# Side-chain preferences of a minibinder against a Brachionus glycosyl hydrolase

An exposed β-sheet poses an awkward chemical problem: a binder must cover its nonpolar side chains while compensating neighbouring polar groups for the water they lose. The site studied here, on a glycosyl hydrolase from Brachionus, was such a surface, with strands and adjoining loops that interspersed isoleucines and phenylalanines among amides, hydroxyls and arginines.

Target sequence: MKLFFIYLIVVISLKLSNSCEPPDCDRLDCGTCGNACCSLEFLLQPDPNTLNIMISSLLHNGGPDDHYKFVTSSDLRPYNISCNFILQGIHTTLVKKYNDTLNFAIFPETSQKYFQSRMRAFSISQIGGAYCDEGQNYKNLIYLIKNLNVEYIENHVAGCEPTPRR

Starting 82-residue minibinder: MAKFKEHPGEQENGNKSAIYEYGDFVYLLAQLPPEEDADPDDPDNIRYSLVRIDKETDDVEMETLTNEEAEAFVARLKAEAQ

Backbone model:
Amino acid sequence: MKLFFIYLIVVISLKLSNSCEPPDCDRLDCGTCGNACCSLEFLLQPDPNTLNIMISSLLHNGGPDDHYKFVTSSDLRPYNISCNFILQGIHTTLVKKYNDTLNFAIFPETSQKYFQSRMRAFSISQIGGAYCDEGQNYKNLIYLIKNLNVEYIENHVAGCEPTPRR
Amino acid sequence: MAKFKEHPGEQENGNKSAIYEYGDFVYLLAQLPPEEDADPDDPDNIRYSLVRIDKETDDVEMETLTNEEAEAFVARLKAEAQ
Repeated sequence: MKLFFIYLIVVISLKLSNSCEPPDCDRLDCGTCGNACCSLEFLLQPDPNTLNIMISSLLHNGGPDDHYKFVTSSDLRPYNISCNFILQGIHTTLVKKYNDTLNFAIFPETSQKYFQSRMRAFSISQIGGAYCDEGQNYKNLIYLIKNLNVEYIENHVAGCEPTPRR
Repeated sequence: MAKFKEHPGEQENGNKSAIYEYGDFVYLLAQLPPEEDADPDDPDNIRYSLVRIDKETDDVEMETLTNEEAEAFVARLKAEAQ
């Protein structure tokens, strides 16, 4: 019973994520949200505190296209958890119609010495129904990260691909 | 008994945020700025970012919540902690 329900849930989620109709374009869910999204994991050379400051500064200054905004940064080091910082921001699409929510979870990287940070990065279209983003959530993350001008490795986690046309 | 802890906060612009500790999870709930042209006084335009981190696995999940969903989340979390 449990395996059958797990299989059914996965199949339904994959089906919905690959479905796209105007104005509702679904992509692979970054969890259970059902909104267009992109989730990436980065290894980055700076330590977590330096990285938090660098990304926060970029967001405060509008980012590479002047459409980024800083929301908040939370220091999680007091809470007995390996995540050091959660950074939150917004990207507004060029026609200023839609906000995408940005979240960055910054962890120390201890598996090797060169990349000092591991970061889960998320860009998620806000509530208003599912819609096609044509890779916007991926662009939101990668444009920001490229503009840090630090060495990094990008790994895919979920979403990020534009949904097919209907 | 799993301890529930609430750490209220405030963003630079006066918007709400809070950190919750419960069980194996840390949650961050942060109010988001409204979309352009939205009435900021209308509760239907209020959105929150919810991030959940699993302390044991480092798994990160996140959602965007409506105001009603955020209120329900906090109420459910507090009820489970009773």

All structures and effects on binding were computed, and none was measured. Each mutant was built on, and compared with, the best design so far, termed the incumbent. Residues belong to the binder unless attributed to the target.

## 1. Positions 21, 55, 60 and 63

The edits p.Glu21Tyr/p.Lys55Asp/p.Val60Ile/p.Glu63His likely made the binder looser than the starting design. Val60, on the fifth strand, had rested against the target's Ala105, Phe107, Arg120 and Phe122. Isoleucine kept only the target's Phe107, suggesting that its extra carbon fitted poorly. Positions 21 and 55 retained their partners and His63 found none.

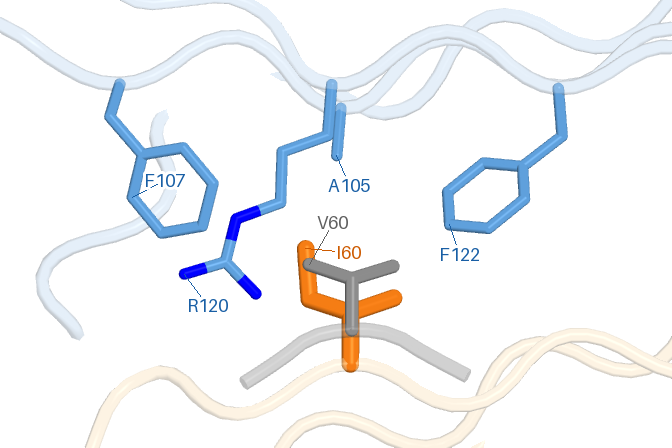
The p.Val60Ile edit beside target Ala105, Phe107, Arg120 and Phe122, with the old side chain gray, the new one orange and target residues blue. Only one of the repeated predictions is pictured each time, with dashes for its possible hydrogen bonds; the text follows the consensus of the predictions, so the two can differ.

## 2. Positions 11, 12, 30 and 63

It seemed from the prediction that p.Gln11Tyr/p.Glu12Arg/p.Ala30Leu/p.Glu63Asp left affinity much lower. Leu30 reached the target's Val71, Thr72 and Gln88 more fully than alanine had. However, Tyr11 abandoned the target's Val71 and Thr72, and Arg12 lost glutamate's hydrogen bond to the target's His60. Detachment at this edge may have outweighed the added packing.

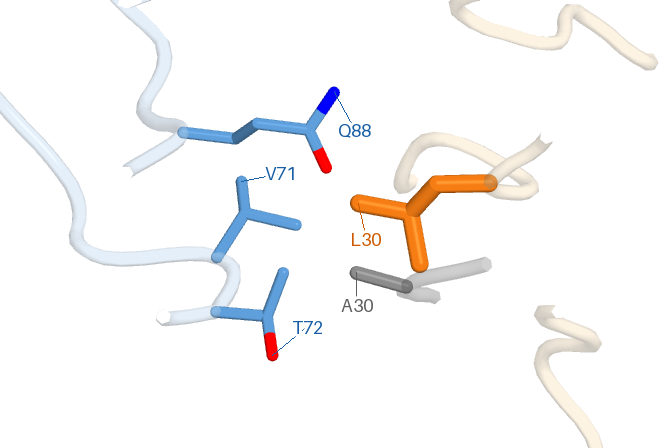
The p.Ala30Leu edit with target Val71, Thr72 and Gln88.

## 3. Position 28

The single edit p.Leu28Tyr was predicted to make the binder bind worse. Tyrosine, on the third strand, retained leucine's contacts with the target's Ser74, Ile86 and Gln88 and added the target's Thr72. The contacts did not explain the decline, although burying a hydroxyl without a partner could have been costly.

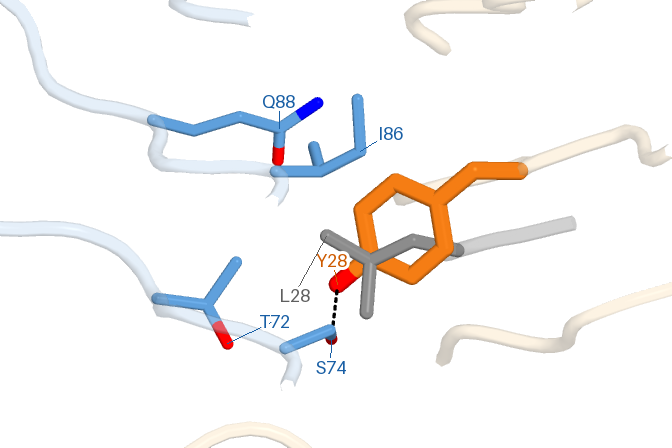
The p.Leu28Tyr edit with target Thr72, Ser74, Ile86 and Gln88.

## 4. Positions 32, 34, 35 and 49

Once p.Leu32Tyr/p.Pro34Val/p.Glu35Ile/p.Ser49Tyr was made, the binder was expected to grip more loosely than the incumbent. Tyr32 and Val34 gained hydrogen bonds to the target's Gln126 and Asn99, respectively, while Ile35 largely withdrew from the latter. On the fourth strand, Ser49 had hydrogen-bonded to the target's Gln88 and Asn103. Tyrosine instead lay against them and bonded to the backbone of the target's Gly89, perhaps leaving both amides less well satisfied.

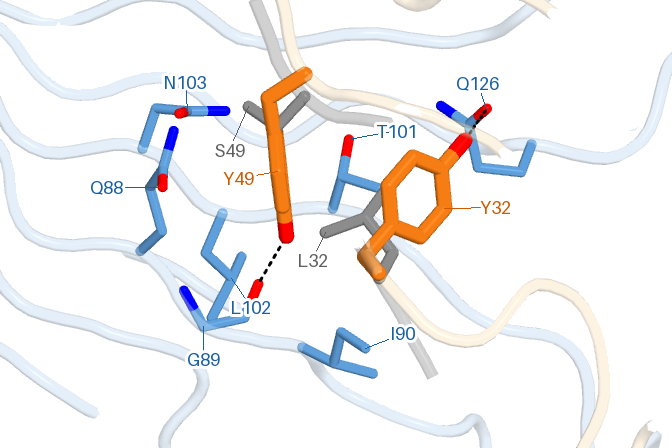
The p.Ser49Tyr and p.Leu32Tyr edits near target Gln88, Gly89, Thr101, Asn103 and Gln126.

## 5. Position 62

For p.Met62Trp, the computed consequence for complex formation was a gain, and this mutant became the incumbent. Methionine on the fifth strand had touched the target's Asn103 and Phe122. The indole also covered the target's Phe104, Ala105 and Arg120, and the binder settled into a shifted position. A broad, rigid ring plausibly suited this stretch of sheet better than a flexible chain.

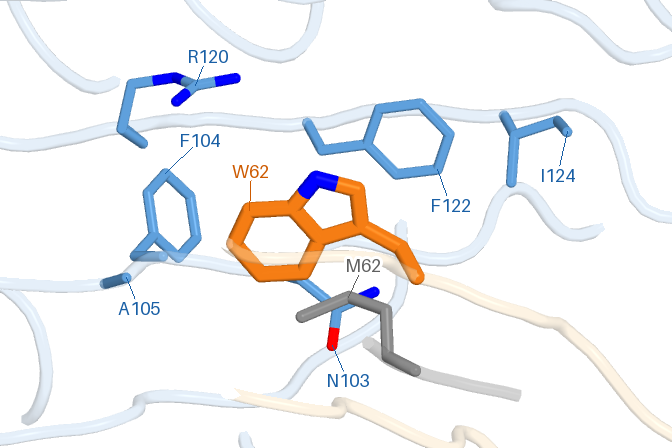
The p.Met62Trp edit with target Asn103, Phe104, Ala105, Arg120, Phe122 and Ile124.

## 6. Positions 26 and 32

The pair p.Val26Tyr/p.Leu32Met greatly weakened predicted binding. Tyr26 reached only the target's Ile81, as valine had. In the loop, Leu32 had by now settled against the target's Val71 and Ile90, whereas methionine merely grazed the surface. The binder moved, possibly through crowding at one position or slack packing at the other.

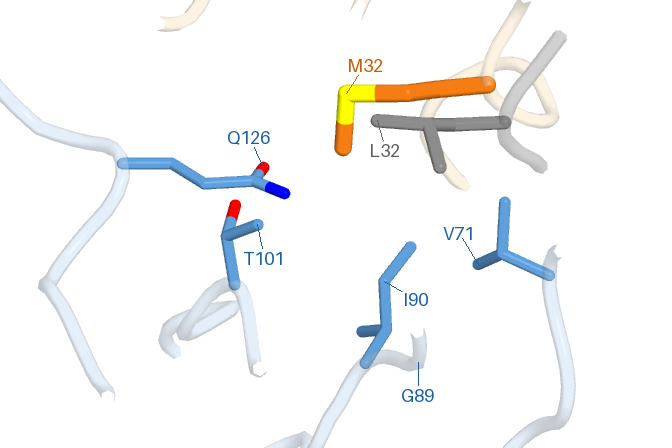
The p.Leu32Met edit near target Val71, Ile90, Thr101 and Gln126.

## 7. Positions 12 and 69

The edits p.Glu12Trp/p.Glu69Met likely made the binder far looser than the incumbent. Helical position 69 had no lasting target contact in either form. Trp12 exchanged a marginal approach to the target's His60 for packing on the target's Val71, which Gln11 lost. The bulky ring may have displaced the binder, since Ser49 and Val51 also lost contacts with the target's Gln88.

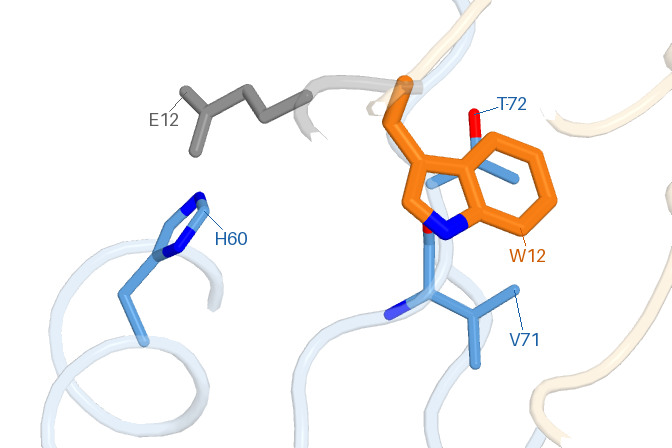
The p.Glu12Trp edit with target His60, Val71 and Thr72.

## 8. Positions 55 and 64

In the prediction, p.Lys55Arg/p.Thr64Leu appeared to leave affinity higher, and both edits were carried forward. Arg55 lay against the target's Ile81, as lysine had. On the fifth strand, Leu64 surrendered threonine's hydrogen bond to the target's Thr101 but packed against the target's Thr101, Ile124 and Gln126. The binder shifted, and Glu12 regained its bond to the target's His60. Nonpolar burial at position 64 was a plausible cause, though it was not isolated.

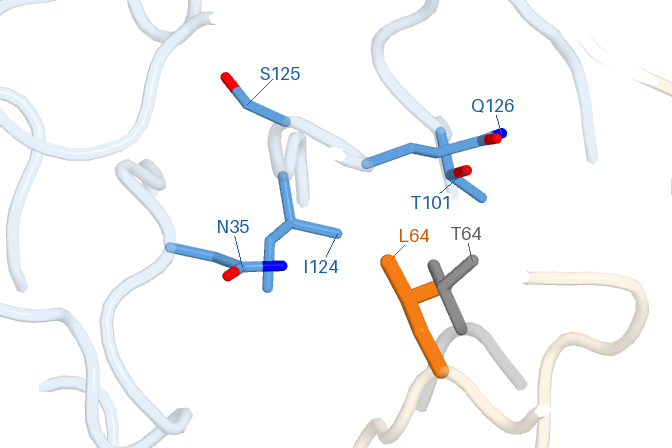
The p.Thr64Leu edit near target Thr101, Ile124, Ser125 and Gln126.

## 9. Positions 19, 60, 63 and 64

With p.Ile19Val/p.Val60Ala/p.Glu63Leu/p.Leu64Ala, the binder was predicted to bind much worse. Val19 lost the target's Leu76, Ala60 lost the target's Phe107, and positions 63 and 64 no longer engaged the target. Shortening several nonpolar side chains together probably removed too much buried surface.

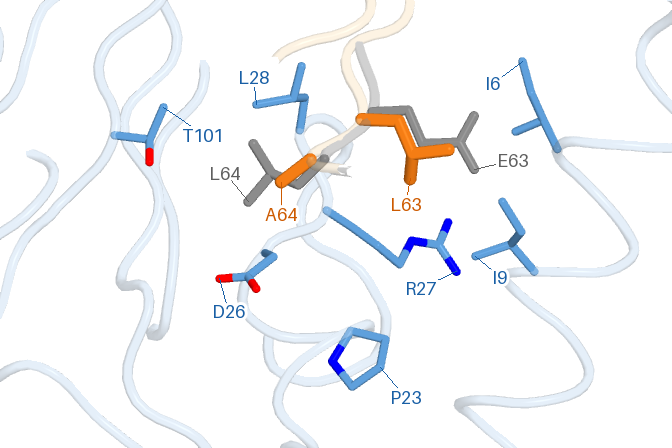
The p.Leu64Ala and p.Glu63Leu edits, with target residues including Pro23 and Thr101.

## 10. Positions 46 and 58

After p.Ile46Ser/p.Asp58Gly, the binder was expected to grip far more loosely. Asp58, on the fifth strand, had hydrogen-bonded to the target's Ser82, packed on its Phe107 and formed a salt bridge with its Arg118. Glycine could supply neither polar interaction, and Ser46 lost isoleucine's contact with the target's Gln126. The binder shifted, consistent with the loss of an anchor.

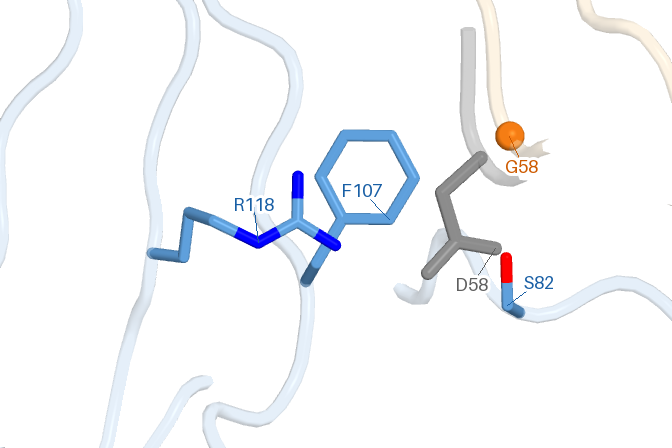
The p.Asp58Gly edit with target Ser82, Phe107 and Arg118.

## 11. Positions 11 and 21

For p.Gln11Asp/p.Glu21Asp, the computed effect on complex formation was a loss. Asp21 still touched the target's Tyr79, but Asp11 on the first strand no longer packed on the target's Thr72. Neighbouring Glu12 also lost its bond to the target's His60. Aspartate was perhaps too short to maintain this edge.

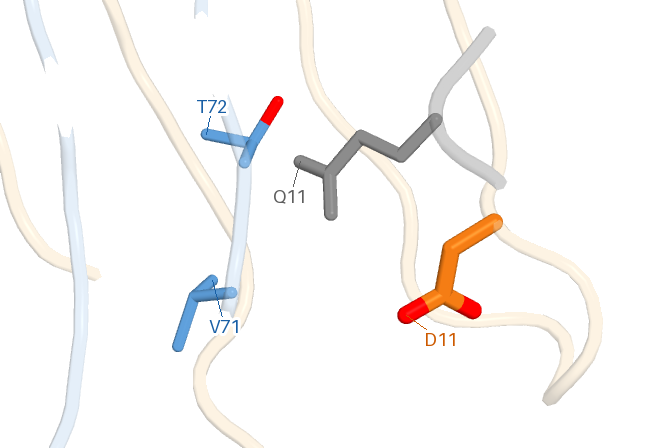
The p.Gln11Asp edit with target Val71 and Thr72.

## 12. Positions 28, 30, 58 and 61

The combination p.Leu28Ser/p.Ala30Ile/p.Asp58Glu/p.Glu61Thr had essentially no effect on predicted binding and was not retained. Glu58 preserved aspartate's interactions, suggesting that the carboxylate mattered more than chain length. Ser28 largely released the target's Ser74 and Ile86, for which Ile30 may have compensated by packing on the target's Thr72 and Gln88. Position 61 had little contact to lose.

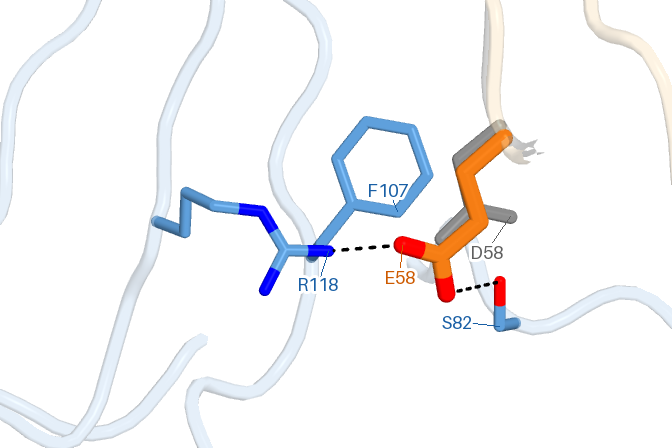
The p.Asp58Glu edit with target Ser82, Phe107 and Arg118.

## 13. Positions 28, 32, 55 and 64

The edits p.Leu28His/p.Leu32Asn/p.Arg55His/p.Leu64Asn likely made the binder much looser than the incumbent. His28 gained a hydrogen bond to the target's Ser74, but Asn32 and Asn64 no longer packed on the target's Thr101, and His55 left the target's Ile81. Asparagine resembles leucine in shape yet is costly to bury, which may explain the retreat.

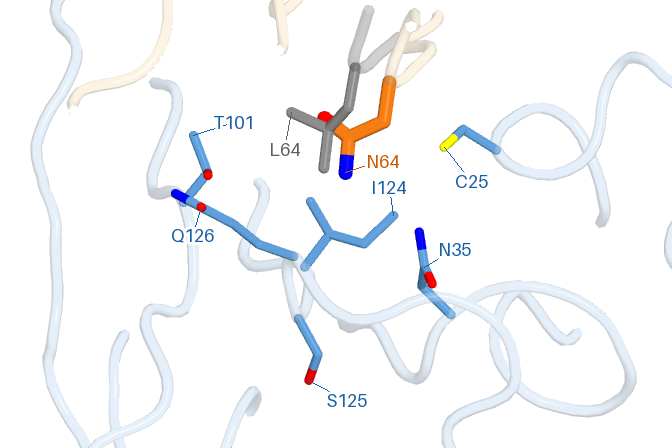
The p.Leu64Asn edit near target Thr101, Ile124, Ser125 and Gln126.

## 14. Positions 28, 35, 51 and 62

It seemed from the prediction that p.Leu28Phe/p.Glu35Asp/p.Val51Asn/p.Trp62Phe left affinity higher, and this mutant became the incumbent. Phe28 added the target's Thr72, as tyrosine had, but carried no hydroxyl. Asp35 hydrogen-bonded to the target's Asn99. On the fourth strand, Asn51 kept valine's contact with the target's Ile86 and took over Ser49's hydrogen bond to the target's Asn103. Phe62 remained on the target's Asn103 and Phe122, trading its Arg120 for its Thr101 and Ile124. No edit could be credited individually.

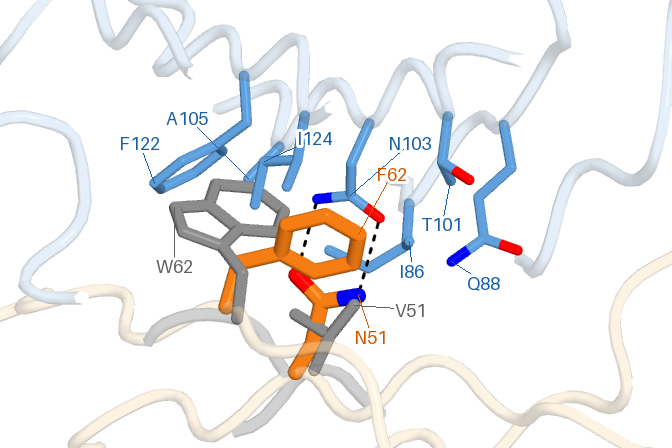
The p.Trp62Phe and p.Val51Asn edits near target Ile86, Thr101, Asn103, Phe122 and Ile124.

## 15. Position 35

With p.Asp35Gln, the binder was predicted to bind about as before, so aspartate was kept. Glutamine replaced the hydrogen bond to the target's Asn99 with bonds to the backbone of the target's Lys97 and Asn99, and touched its Tyr98. Such loop interactions may have done little more than replace bonds to water.

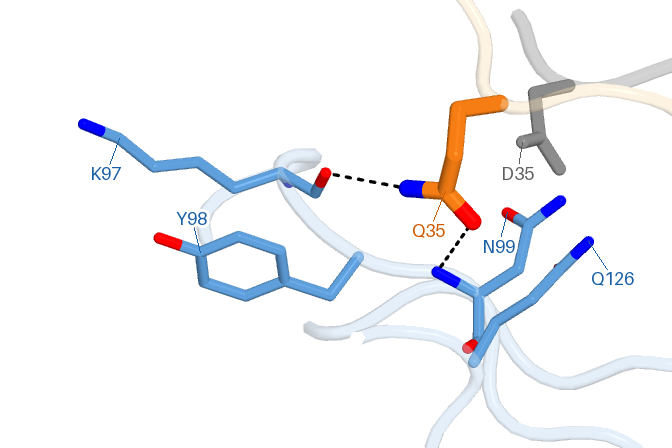
The p.Asp35Gln edit with target Lys97, Tyr98, Asn99 and Gln126.

## 16. Positions 26 and 58

Once p.Val26Met/p.Asp58Ala was made, the binder was expected to grip far more loosely than the incumbent. Met26 stayed on the target's Ile81. Ala58 still touched the target's Phe107 but lost the bonds to its Ser82 and Arg118, and the binder moved. This again implicated the carboxylate, although enlarging position 26 had also accompanied a large decline in mutant 6.

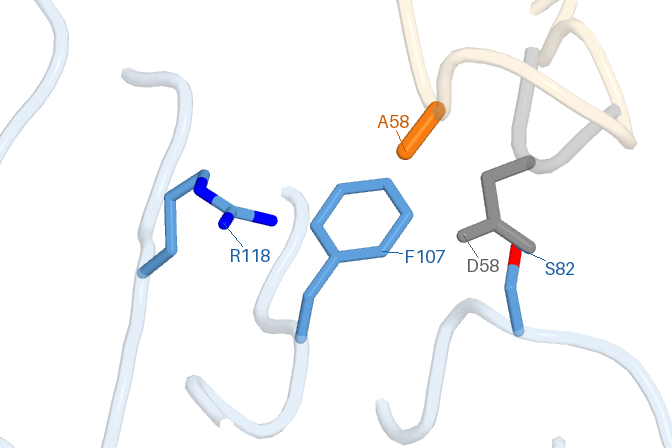
The p.Asp58Ala edit with target Ser82, Phe107 and Arg118.

## The preferred design and the demands of the site

Mutant 14 was the best design overall, with a confidently modelled interface and predicted binding far better than at the start. It carried p.Leu28Phe/p.Glu35Asp/p.Val51Asn/p.Lys55Arg/p.Met62Phe/p.Thr64Leu.

Final sequence: MAKFKEHPGEQENGNKSAIYEYGDFVYFLAQLPPDEDADPDDPDNIRYSLNRIDRETDDVEFELLTNEEAEAFVARLKAEAQ

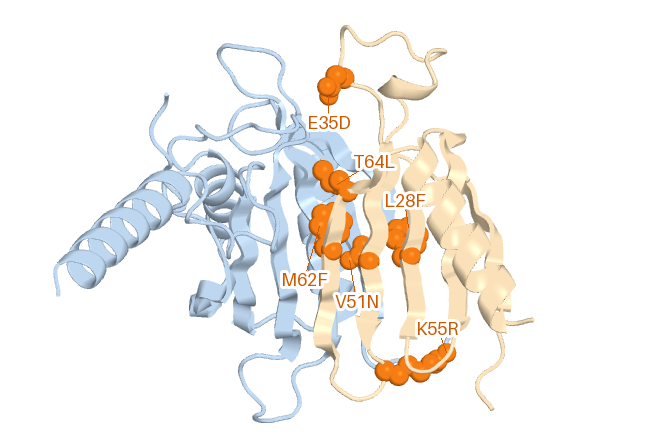
The final complex, with the target pale blue, the binder pale orange and side chains differing from the start as orange spheres.

The predictions favored an interface carried largely by the fifth strand: a carboxylate at 58 facing the target's Ser82 and Arg118, valine at 60 against its Phe107, an aromatic ring at 62 over its Phe122, and leucine at 64 on its Thr101 and Ile124. They also favored small polar residues at 49 and 51 for the target's Gln88 and Asn103, with Gln11, Glu12, Phe28, Leu32 and Arg55 completing the surface. Position 35 accepted aspartate or glutamine.

The predictions disfavored tyrosine at 28, as well as mutants that removed the carboxylate at 12 or 58, enlarged 26 or 49, or placed alanine or asparagine at 64. Because most edits were made in combination, these preferences remained inferences, and additional contacts alone did not ensure better predicted binding.